The target is a response regulator transcription factor from Nocardioides, possibly a single domain of the full protein, and the binder is a nanobody of 119 residues. All structures and all effects on binding described here are computed, read from the interfaces that a structure prediction model proposes; none is measured. Residues are numbered sequentially along each chain, not by an antibody scheme. Each design is built on the current reference and replaces it only if its predicted effect is positive.

Target sequence: MTCTRVTSIQSRRPPHPGNLTDREHQVVALIARGCSNHEIAGQLYLSINSVKTYIRSAYRKIGVTRRTQAVIWAIAHDVNENGADQATG

Starting design, the first reference: QVQLVESGGGLVQAGGSLRLSCAASGSTFSDNAVGWYRQAPGKQRELVAAIDELGGTNYADSVKGRFTISRDNAKNTVYLQMNSLKPGDTAVYYCNLNVPRRGGNDQYWGQGTQVTVSS

Computed backbone of the complex, before any changes:
């Protein structure tokens, strides 16, 4: 007789720090890498206005108002290091 | 499994119009960035028009004022209305879907539809 442990709910991907959506997390990670809004727009296939919208939403979620604060937050939560696909020299 | 199917290409005389369609299955356009790219023989694939998940649009300078991208969320379809076509618009047109993921974007491409503009 075997007592079977039931995995009731198939795991969903864990939420990002600060409950950031995938898009918000990508934007914050690129901010932490020193990318401008224009560079972020190009890398994520977004309009510049959409980048600004995600920045506003992300800043609200993580409790910051300035870009330098967002960088500090991202470093403290390993967003840039854990969210990056790869670094190229 | 995400699949993209383009349609609406063909042969048209200069000054004419075509409307390209891209229908998706396995994902939705409403939450994702969608774009049209084109590639002529011997050239690099280039962005033509894009609409992101927030409705922001981008157009290549060469098509501004002539092409319009739009999205119909009820039909899970993206359109490219191409007016005032020129022979230089001749290319294979590809639909592209960008889905945000942890650590990047997943990109999906259709098989392409040929647009040929004769003078």
């Amino acid at each position: 007789m075997t007592c079977t442990r039931v995995t009731s709910i198939q795991s969903r991907r864990p939420p990002h720090p600060g409950n950031l959506t995938d898009r918000e997390h990508q934007v914050v990670a690129l901010i932490a890498r020193g990318c401008s809004n224009h560079e972020i727009a190009g890398q994520l296939y977004l309009s510049i206005n959409s980048v600004k919208t995600y920045i506003r939403s992300a800043y609200r979620k993580i409790g910051v108002t300035r870009r330098t604060q967002a960088v500090i937050w991202a470093i403290a939560h390993d967003v840039n290091e854990n969210g990056a696909d790869q670094a190229t020299g | 499994q995400v699949q993209l199917v383009e349609s609406g290409g063909g042969l048209v005389q200069a000054g004419g119009s075509l409307r390209l369609s891209c229908a998706a299955s396995g994902s939705t356009f409403s939450d994702n960035a969608v774009g049209w790219y084109r590639q002529a023989p011997g050239k690099q694939r280039e962005l033509v028009a894009a609409i992101d998940e927030l409705g922001g649009t981008n157009y290549a300078d060469s098509v501004k004022g002539r092409f319009t991208i739009s999205r119909d969320n009820a039909k899970n379809t993206v359109y490219l209305q191409m007016n005032s076509l020129k022979p230089g618009d001749t290319a294979v047109y590809y639909c592209n879907l960008n889905v945000p993921r942890r650590g990047g974007n997943d990109q999906y491409w259709g098989q392409g539809t040929q647009v040929t503009v004769s003078s």

In its modelled pose, the starting design holds the target with two loops. In CDR2, binder D52 packs against target L46 and hydrogen-bonds to S47, including its backbone, and to S50. Binder E53 forms a salt bridge with target R23 and a hydrogen bond to Y54, while L54 rests on S50, T53 and Y54. In CDR3, N98 packs on target Y45, P100 covers R23, and Q107 hydrogen-bonds to Y45. The backbone of binder G104 hydrogen-bonds to target Q26. Binder R102 reaches the loop R13 to H16: it packs on P14 and H16 and hydrogen-bonds to H16 and to the backbone of P14, although R13 brings a like charge close by.

## Design 1: G56P and G104D

This design changes one glycine in CDR2 and one in CDR3. The predicted effect is strongly negative, and the model finds no pose it trusts. In the reference, G56 makes only slight contact with target S47 and S50, and the backbone of G104 hydrogen-bonds to Q26. A likely factor is the bulk that proline adds where the CDR2 loop runs close to the two serines, but the pair is not separated.

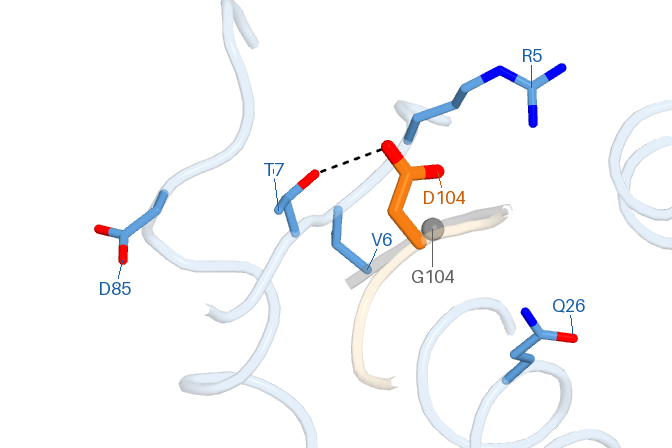
Close-up of G104D, old side chain gray and new one orange, with target residues T7, Q26 and D85 among those drawn in blue. Only one of the repeated predictions is pictured each time, with dashes for its possible hydrogen bonds; only those that persist from model to model count as bonds in the text.

## Design 2: G56S, T57D, R102L and G104A

Two substitutions fall in CDR2 and two in CDR3. Again the predicted effect is strongly negative, with no reliable pose. G56 and T57 touch the target only lightly, whereas R102 holds P14 and H16. Leucine has no polar group with which to replace the hydrogen bonds of R102, which may explain part of the loss; the other three substitutions could contribute as well.

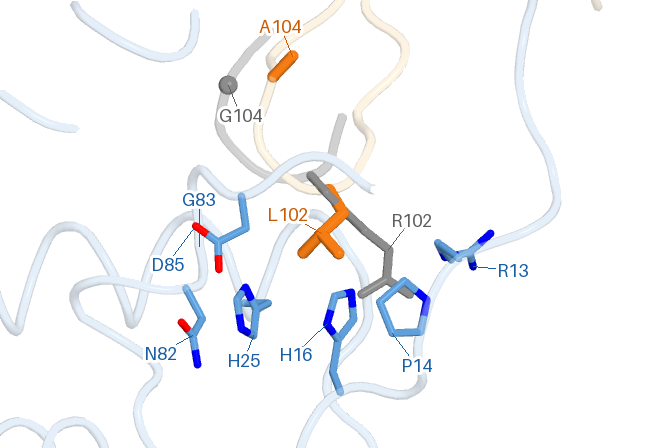
Close-up of R102L and G104A, with target residues R13, P14, H16 and H25 among those drawn.

## Design 3: P100F and G104Y

Both substitutions place an aromatic residue in CDR3. The predicted effect is positive, and this design becomes the reference. F100 keeps the contact of P100 with target R23 and adds Y45. Y104 gives up the backbone hydrogen bond to Q26 and packs on A87 instead. The pose shifts, and R102 now also packs on D22. The broad, nonpolar ring of phenylalanine probably suits Y45 better than proline does, though the share of each substitution is unknown.

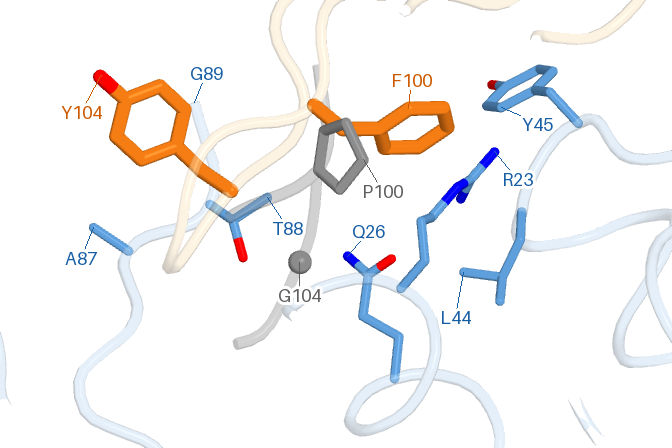
Close-up of P100F and G104Y, with target residues R23, Q26, Y45 and A87 among those drawn.

## Design 4: L54H, N98H, F100L and Y104G

Here one CDR2 residue and three CDR3 residues change together. The predicted effect is strongly negative, and no pose is trustworthy. Three of the replaced side chains have clear roles: L54 lies on S50, T53 and Y54, N98 on Y45, and F100 on R23 and Y45. Y104 packs on A87. Losing the aromatic ring at 100 is a plausible cost, but four simultaneous substitutions cannot be ranked.

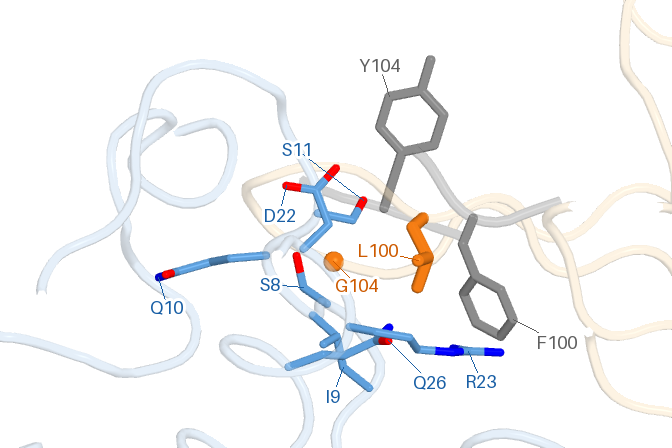
Close-up of F100L and Y104G, with target residues S8, D22, R23 and Q26 among those drawn.

## Design 5: A33S, V34M, R101P and Y104G

This design alters two CDR1 residues and two in CDR3, with Y104G returning in new company. The predicted effect is positive, and all four substitutions pass into the new reference. S33 packs on target Y45, which A33 only grazes. M34, like V34, has no lasting contact. P101 lies lightly against Q10 and Q26 rather than D22, and G104 trades A87 for slight contact with T7, S8 and Q26. As the pose shifts, binder D31 comes to pack on target R23, a pairing that their opposite charges may favor.

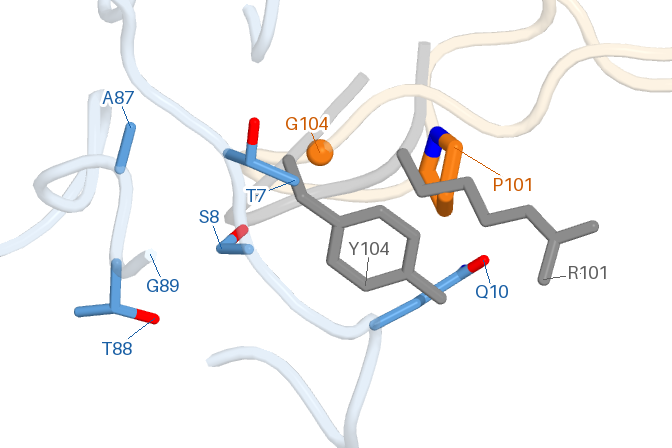
Close-up of Y104G and R101P, with target residues T7, S8, Q10 and A87 among those drawn.

## Design 6: D52G and N98S

One substitution removes a CDR2 side chain, and the other shortens one in CDR3. The predicted effect is strongly negative, and the pose is lost. D52 packs on L46 and hydrogen-bonds to S47 and S50; N98 packs on Y45. Glycine has no side chain to offer those hydrogen bonds, so D52G is a reasonable suspect, without being isolated from N98S.

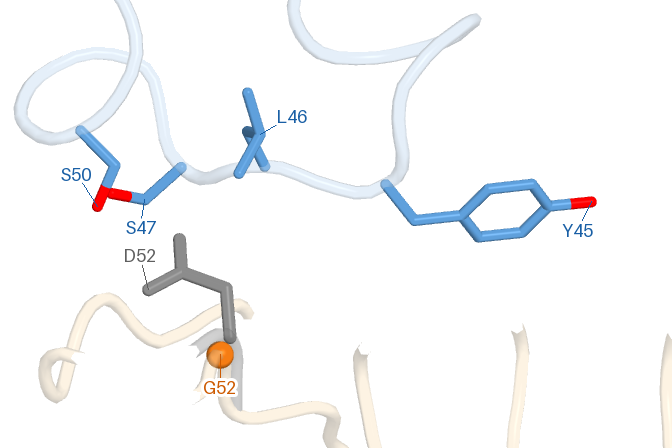
Close-up of D52G, laid onto the reference pose, with target residues Y45, L46, S47 and S50.

## Design 7: G56Y and G103N

Both substitutions replace a glycine with a larger residue. Their predicted effect is strongly negative, although this time there is a pose to inspect. Y56 gains packing on target N49 and S50. Against that, N103 loses the backbone hydrogen bonding that G103 shares with S8, F100 leaves Y45, and R102 drops its hydrogen bond to H16. The bulk of tyrosine may disturb the fit more than its new contacts repay.

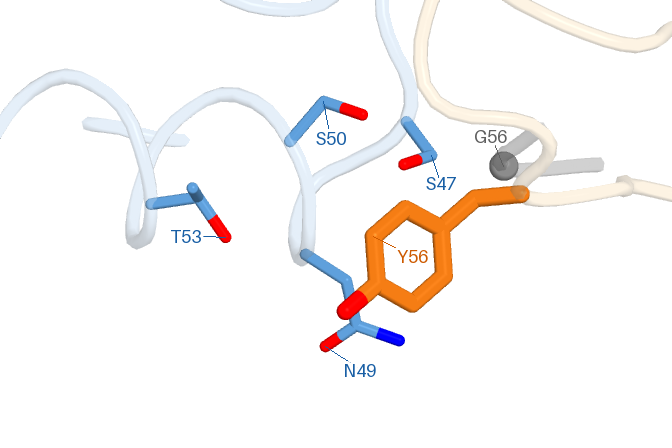
Close-up of G56Y, with target residues S47, N49, S50 and T53.

## Design 8: S33R and F100W

Two residues near target Y45 are enlarged. The predicted effect is negative, but less severely so than in design 7. R33 still packs on Y45, and W100 still covers R23, L44 and Y45, exactly the residues F100 touches in the reference. The change appears elsewhere: the pose shifts, and R102 loses its hydrogen bonds to H16 and the P14 backbone, along with its packing on H16. The added size at 33 and 100 possibly displaces the loop.

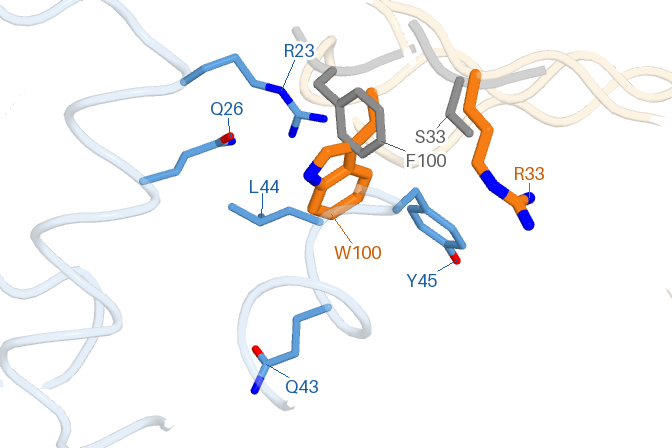
Close-up of F100W and S33R, with target residues R23, Q43, L44 and Y45 among those drawn.

## Design 9: N98Y, F100P, P101R and N105D

Four CDR3 residues change, with proline back at position 100. The predicted effect is strongly negative. Y98 packs on target L44 as well as Y45, but P100 keeps only R23 of the three residues that F100 covers. R101 and D105 make just slight contact with Q26. The smaller, non-aromatic proline probably accounts for some of the loss, and the ring at 98 does not make up for it.

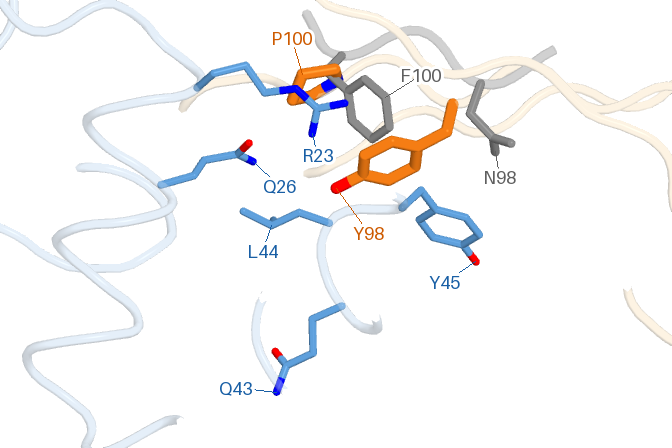
Close-up of F100P and N98Y, with target residues R23, Q26, L44 and Y45 among those drawn.

## Design 10: E53Y, L54V, G56V and F100L

Three CDR2 substitutions join one in CDR3. The predicted effect is strongly negative, and the model settles on no dependable pose. E53 holds R23 by a salt bridge and hydrogen-bonds to Y54, L54 packs on S50, T53 and Y54, and F100 spans R23, L44 and Y45. Uncharged tyrosine cannot restore the salt bridge, which is one probable cost among several.

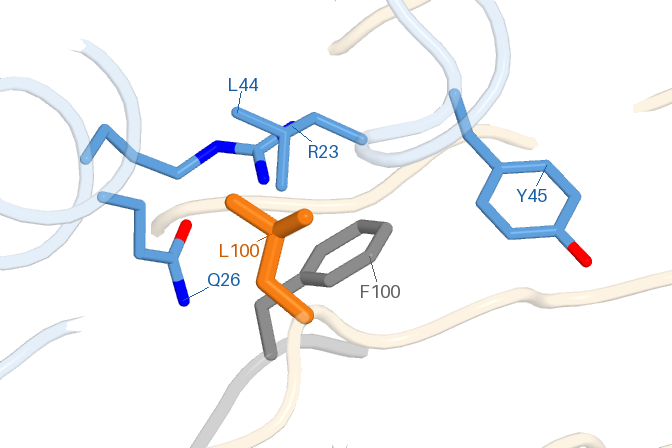
Close-up of F100L, laid onto the reference pose, with target residues R23, Q26, L44 and Y45.

## Design 11: L54I, F100E, R102L and N105Y

This design touches CDR2 once and CDR3 three times. Its predicted effect is strongly negative, again without a credible pose. L54, F100 and R102 all carry substantial contacts, while N105 only brushes S8 and Y45. F100E sets a charged group where a nonpolar ring meets L44 and Y45, a likely mismatch. Whether it outweighs the loss of R102 is unresolved.

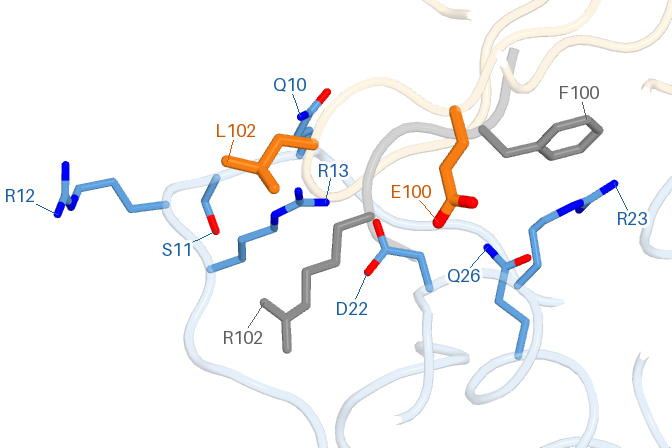
Close-up of R102L and F100E, laid onto the reference pose, with target residues R13, D22, R23 and Q26 among those drawn.

## Design 12: L54F, R102E, G103Q and N105Q

One CDR2 residue and three CDR3 residues are replaced. The predicted effect is strongly negative, and no pose can be relied on. R102E reverses a charge that sits near target R13, a change that might look helpful on paper. Yet R102 also packs on R13 and H16 and hydrogen-bonds to H16 and the P14 backbone. Those contacts are at stake, as are those of L54 and the backbone bonding of G103 to S8; the contacts alone do not show which matters most.

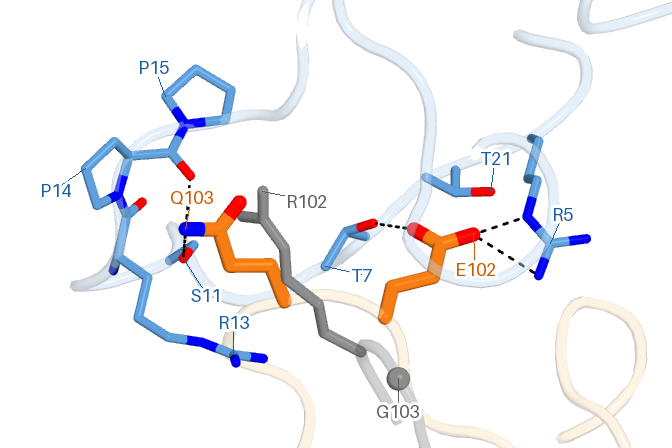
Close-up of R102E and G103Q, with target residues T7, R13, P14 and P15 among those drawn.

## Design 13: N98V and N105Q

Both substitutions lie in CDR3, and N105Q appears for a second time. The predicted effect is positive, so this design takes over as the reference. V98 packs on target Y45 as N98 does, while Q105 now packs on Y45, where N105 makes only slight contact. Nonpolar valine and the longer glutamine may each suit the tyrosine, but they are not tested apart.

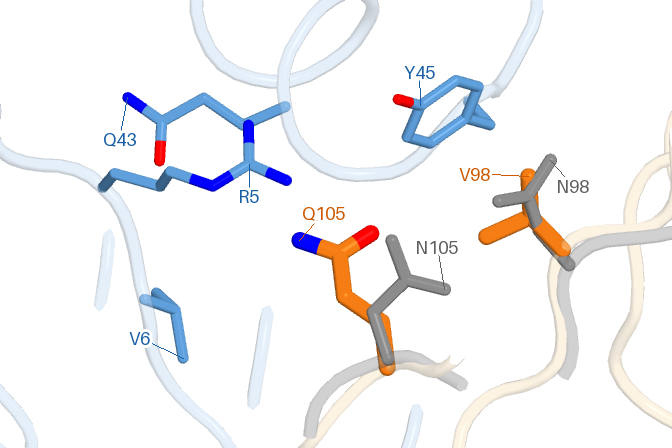
Close-up of N105Q and N98V, with target residues R5, V6, Q43 and Y45.

## Design 14: D31I and D106P

Each substitution removes an aspartate. The predicted effect is negative, though not drastically. I31 loses the packing of D31 on target R23, while position 106 has no steady contact before or after. The pose shifts: F100 exchanges Y45 for Q26, and R102 loses its packing on R13 and its hydrogen bond to the P14 backbone. New contacts from Q105 to the Q43 backbone and from Q107 to Y45 do not compensate. Isoleucine offers R23 no opposite charge, a plausible part of the cause.

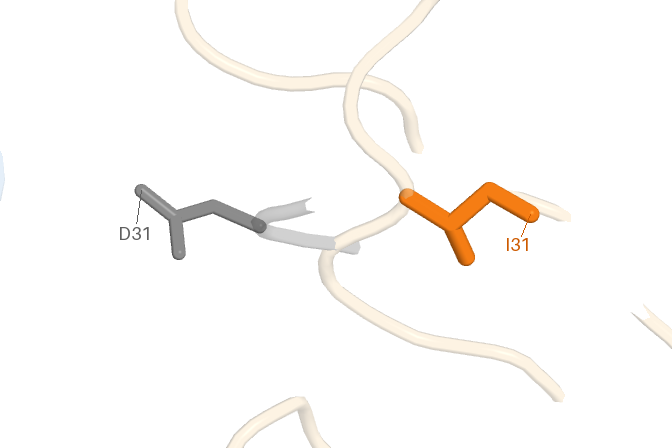
Close-up of D31I, the old binder laid onto the new pose, with no target residue close enough to be drawn.

## Design 15: L54G and R102Q

One substitution strips a side chain from CDR2, and the other neutralizes an arginine in CDR3. The predicted effect is strongly negative, with no convincing pose. In this reference, R102 forms a salt bridge with target D22, besides packing on R13 and H16 and hydrogen-bonding to the P14 backbone. Glutamine carries no charge for that salt bridge, but the loss of L54 from S50, T53 and Y54 may weigh as much.

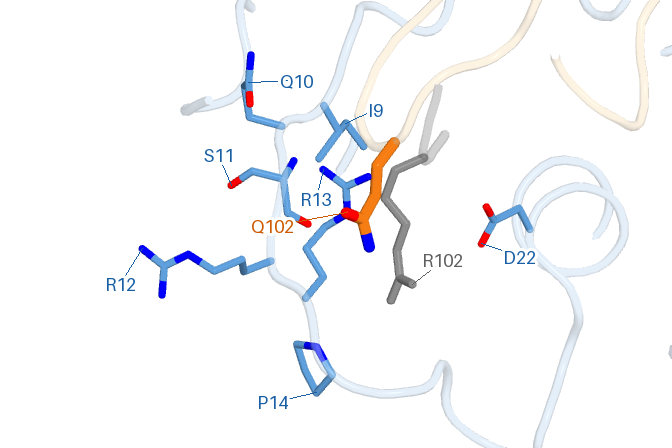
Close-up of R102Q, laid onto the reference pose, with target residues R12, R13, P14 and D22 among those drawn.

## Design 16: L54Y and G103A

A larger residue enters CDR2, and a methyl group is added in CDR3. The predicted effect is strongly negative, and the pose is no longer trustworthy. L54 packs on S50, T53 and Y54, whereas G103 has no steady contact in this reference. Tyrosine is bulkier than leucine and may not fit the same space, although G103A cannot be cleared.

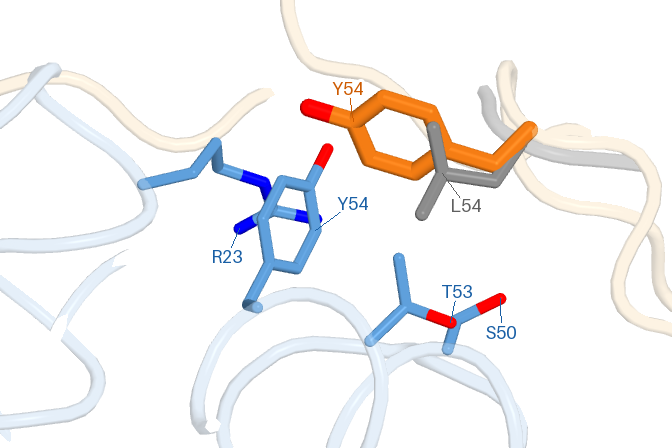
Close-up of L54Y, laid onto the reference pose, with target residues R23, S50, T53 and Y54.

## The final design

The best design overall is design 13. Relative to the starting design it carries A33S, V34M, N98V, P100F, R101P and N105Q, and the combined predicted effect is strongly positive.

Final design: QVQLVESGGGLVQAGGSLRLSCAASGSTFSDNSMGWYRQAPGKQRELVAAIDELGGTNYADSVKGRFTISRDNAKNTVYLQMNSLKPGDTAVYYCNLVVFPRGGQDQYWGQGTQVTVSS

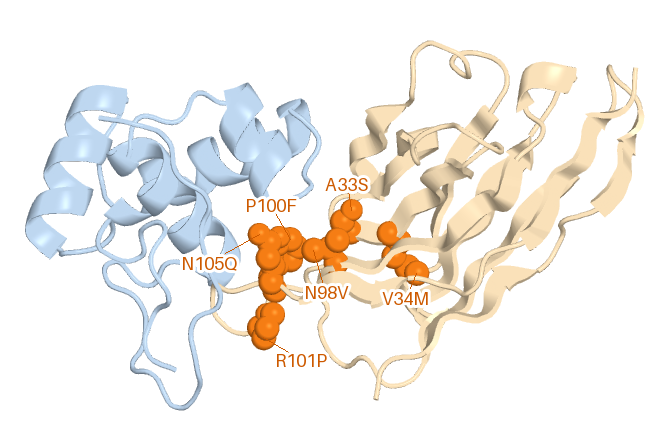
The whole final complex, target pale blue and binder pale orange, with the side chains that differ from the start as orange spheres.

## What this target wants from a binder

The predictions favor a CDR2 that stays as it starts. D52 supplies hydrogen bonds to S47 and S50, and E53 supplies negative charge for R23; the one replacement tried at each arrives in a strongly negative design. At 54 they favor leucine over every alternative tried, whether smaller, larger, branched or polar, and at 56 they favor glycine, with no added bulk. Each of these changes has company, so the evidence is consistent rather than conclusive.

In CDR3, the predictions favor phenylalanine at 100, against R23, L44 and Y45. Leucine, proline and glutamate there accompany strong losses, and tryptophan a milder one. Arginine at 102 appears equally important: leucine, glutamate and glutamine all coincide with strong losses, despite the nearby like charge of R13. Around Y45, valine at 98 and glutamine at 105 are favored as a pair, although glutamine also occurs in a strongly negative combination. Position 104 remains open, since designs with tyrosine and with glycine both improve on their references.

In CDR1, the predictions favor a small serine at 33 and an acidic residue at 31, near R23. The general advice is to keep charge and hydrogen bonding where the target offers R23, D22, S47 and S50, to place a flat nonpolar ring by Y45, and to avoid bulk in the tight parts of CDR2.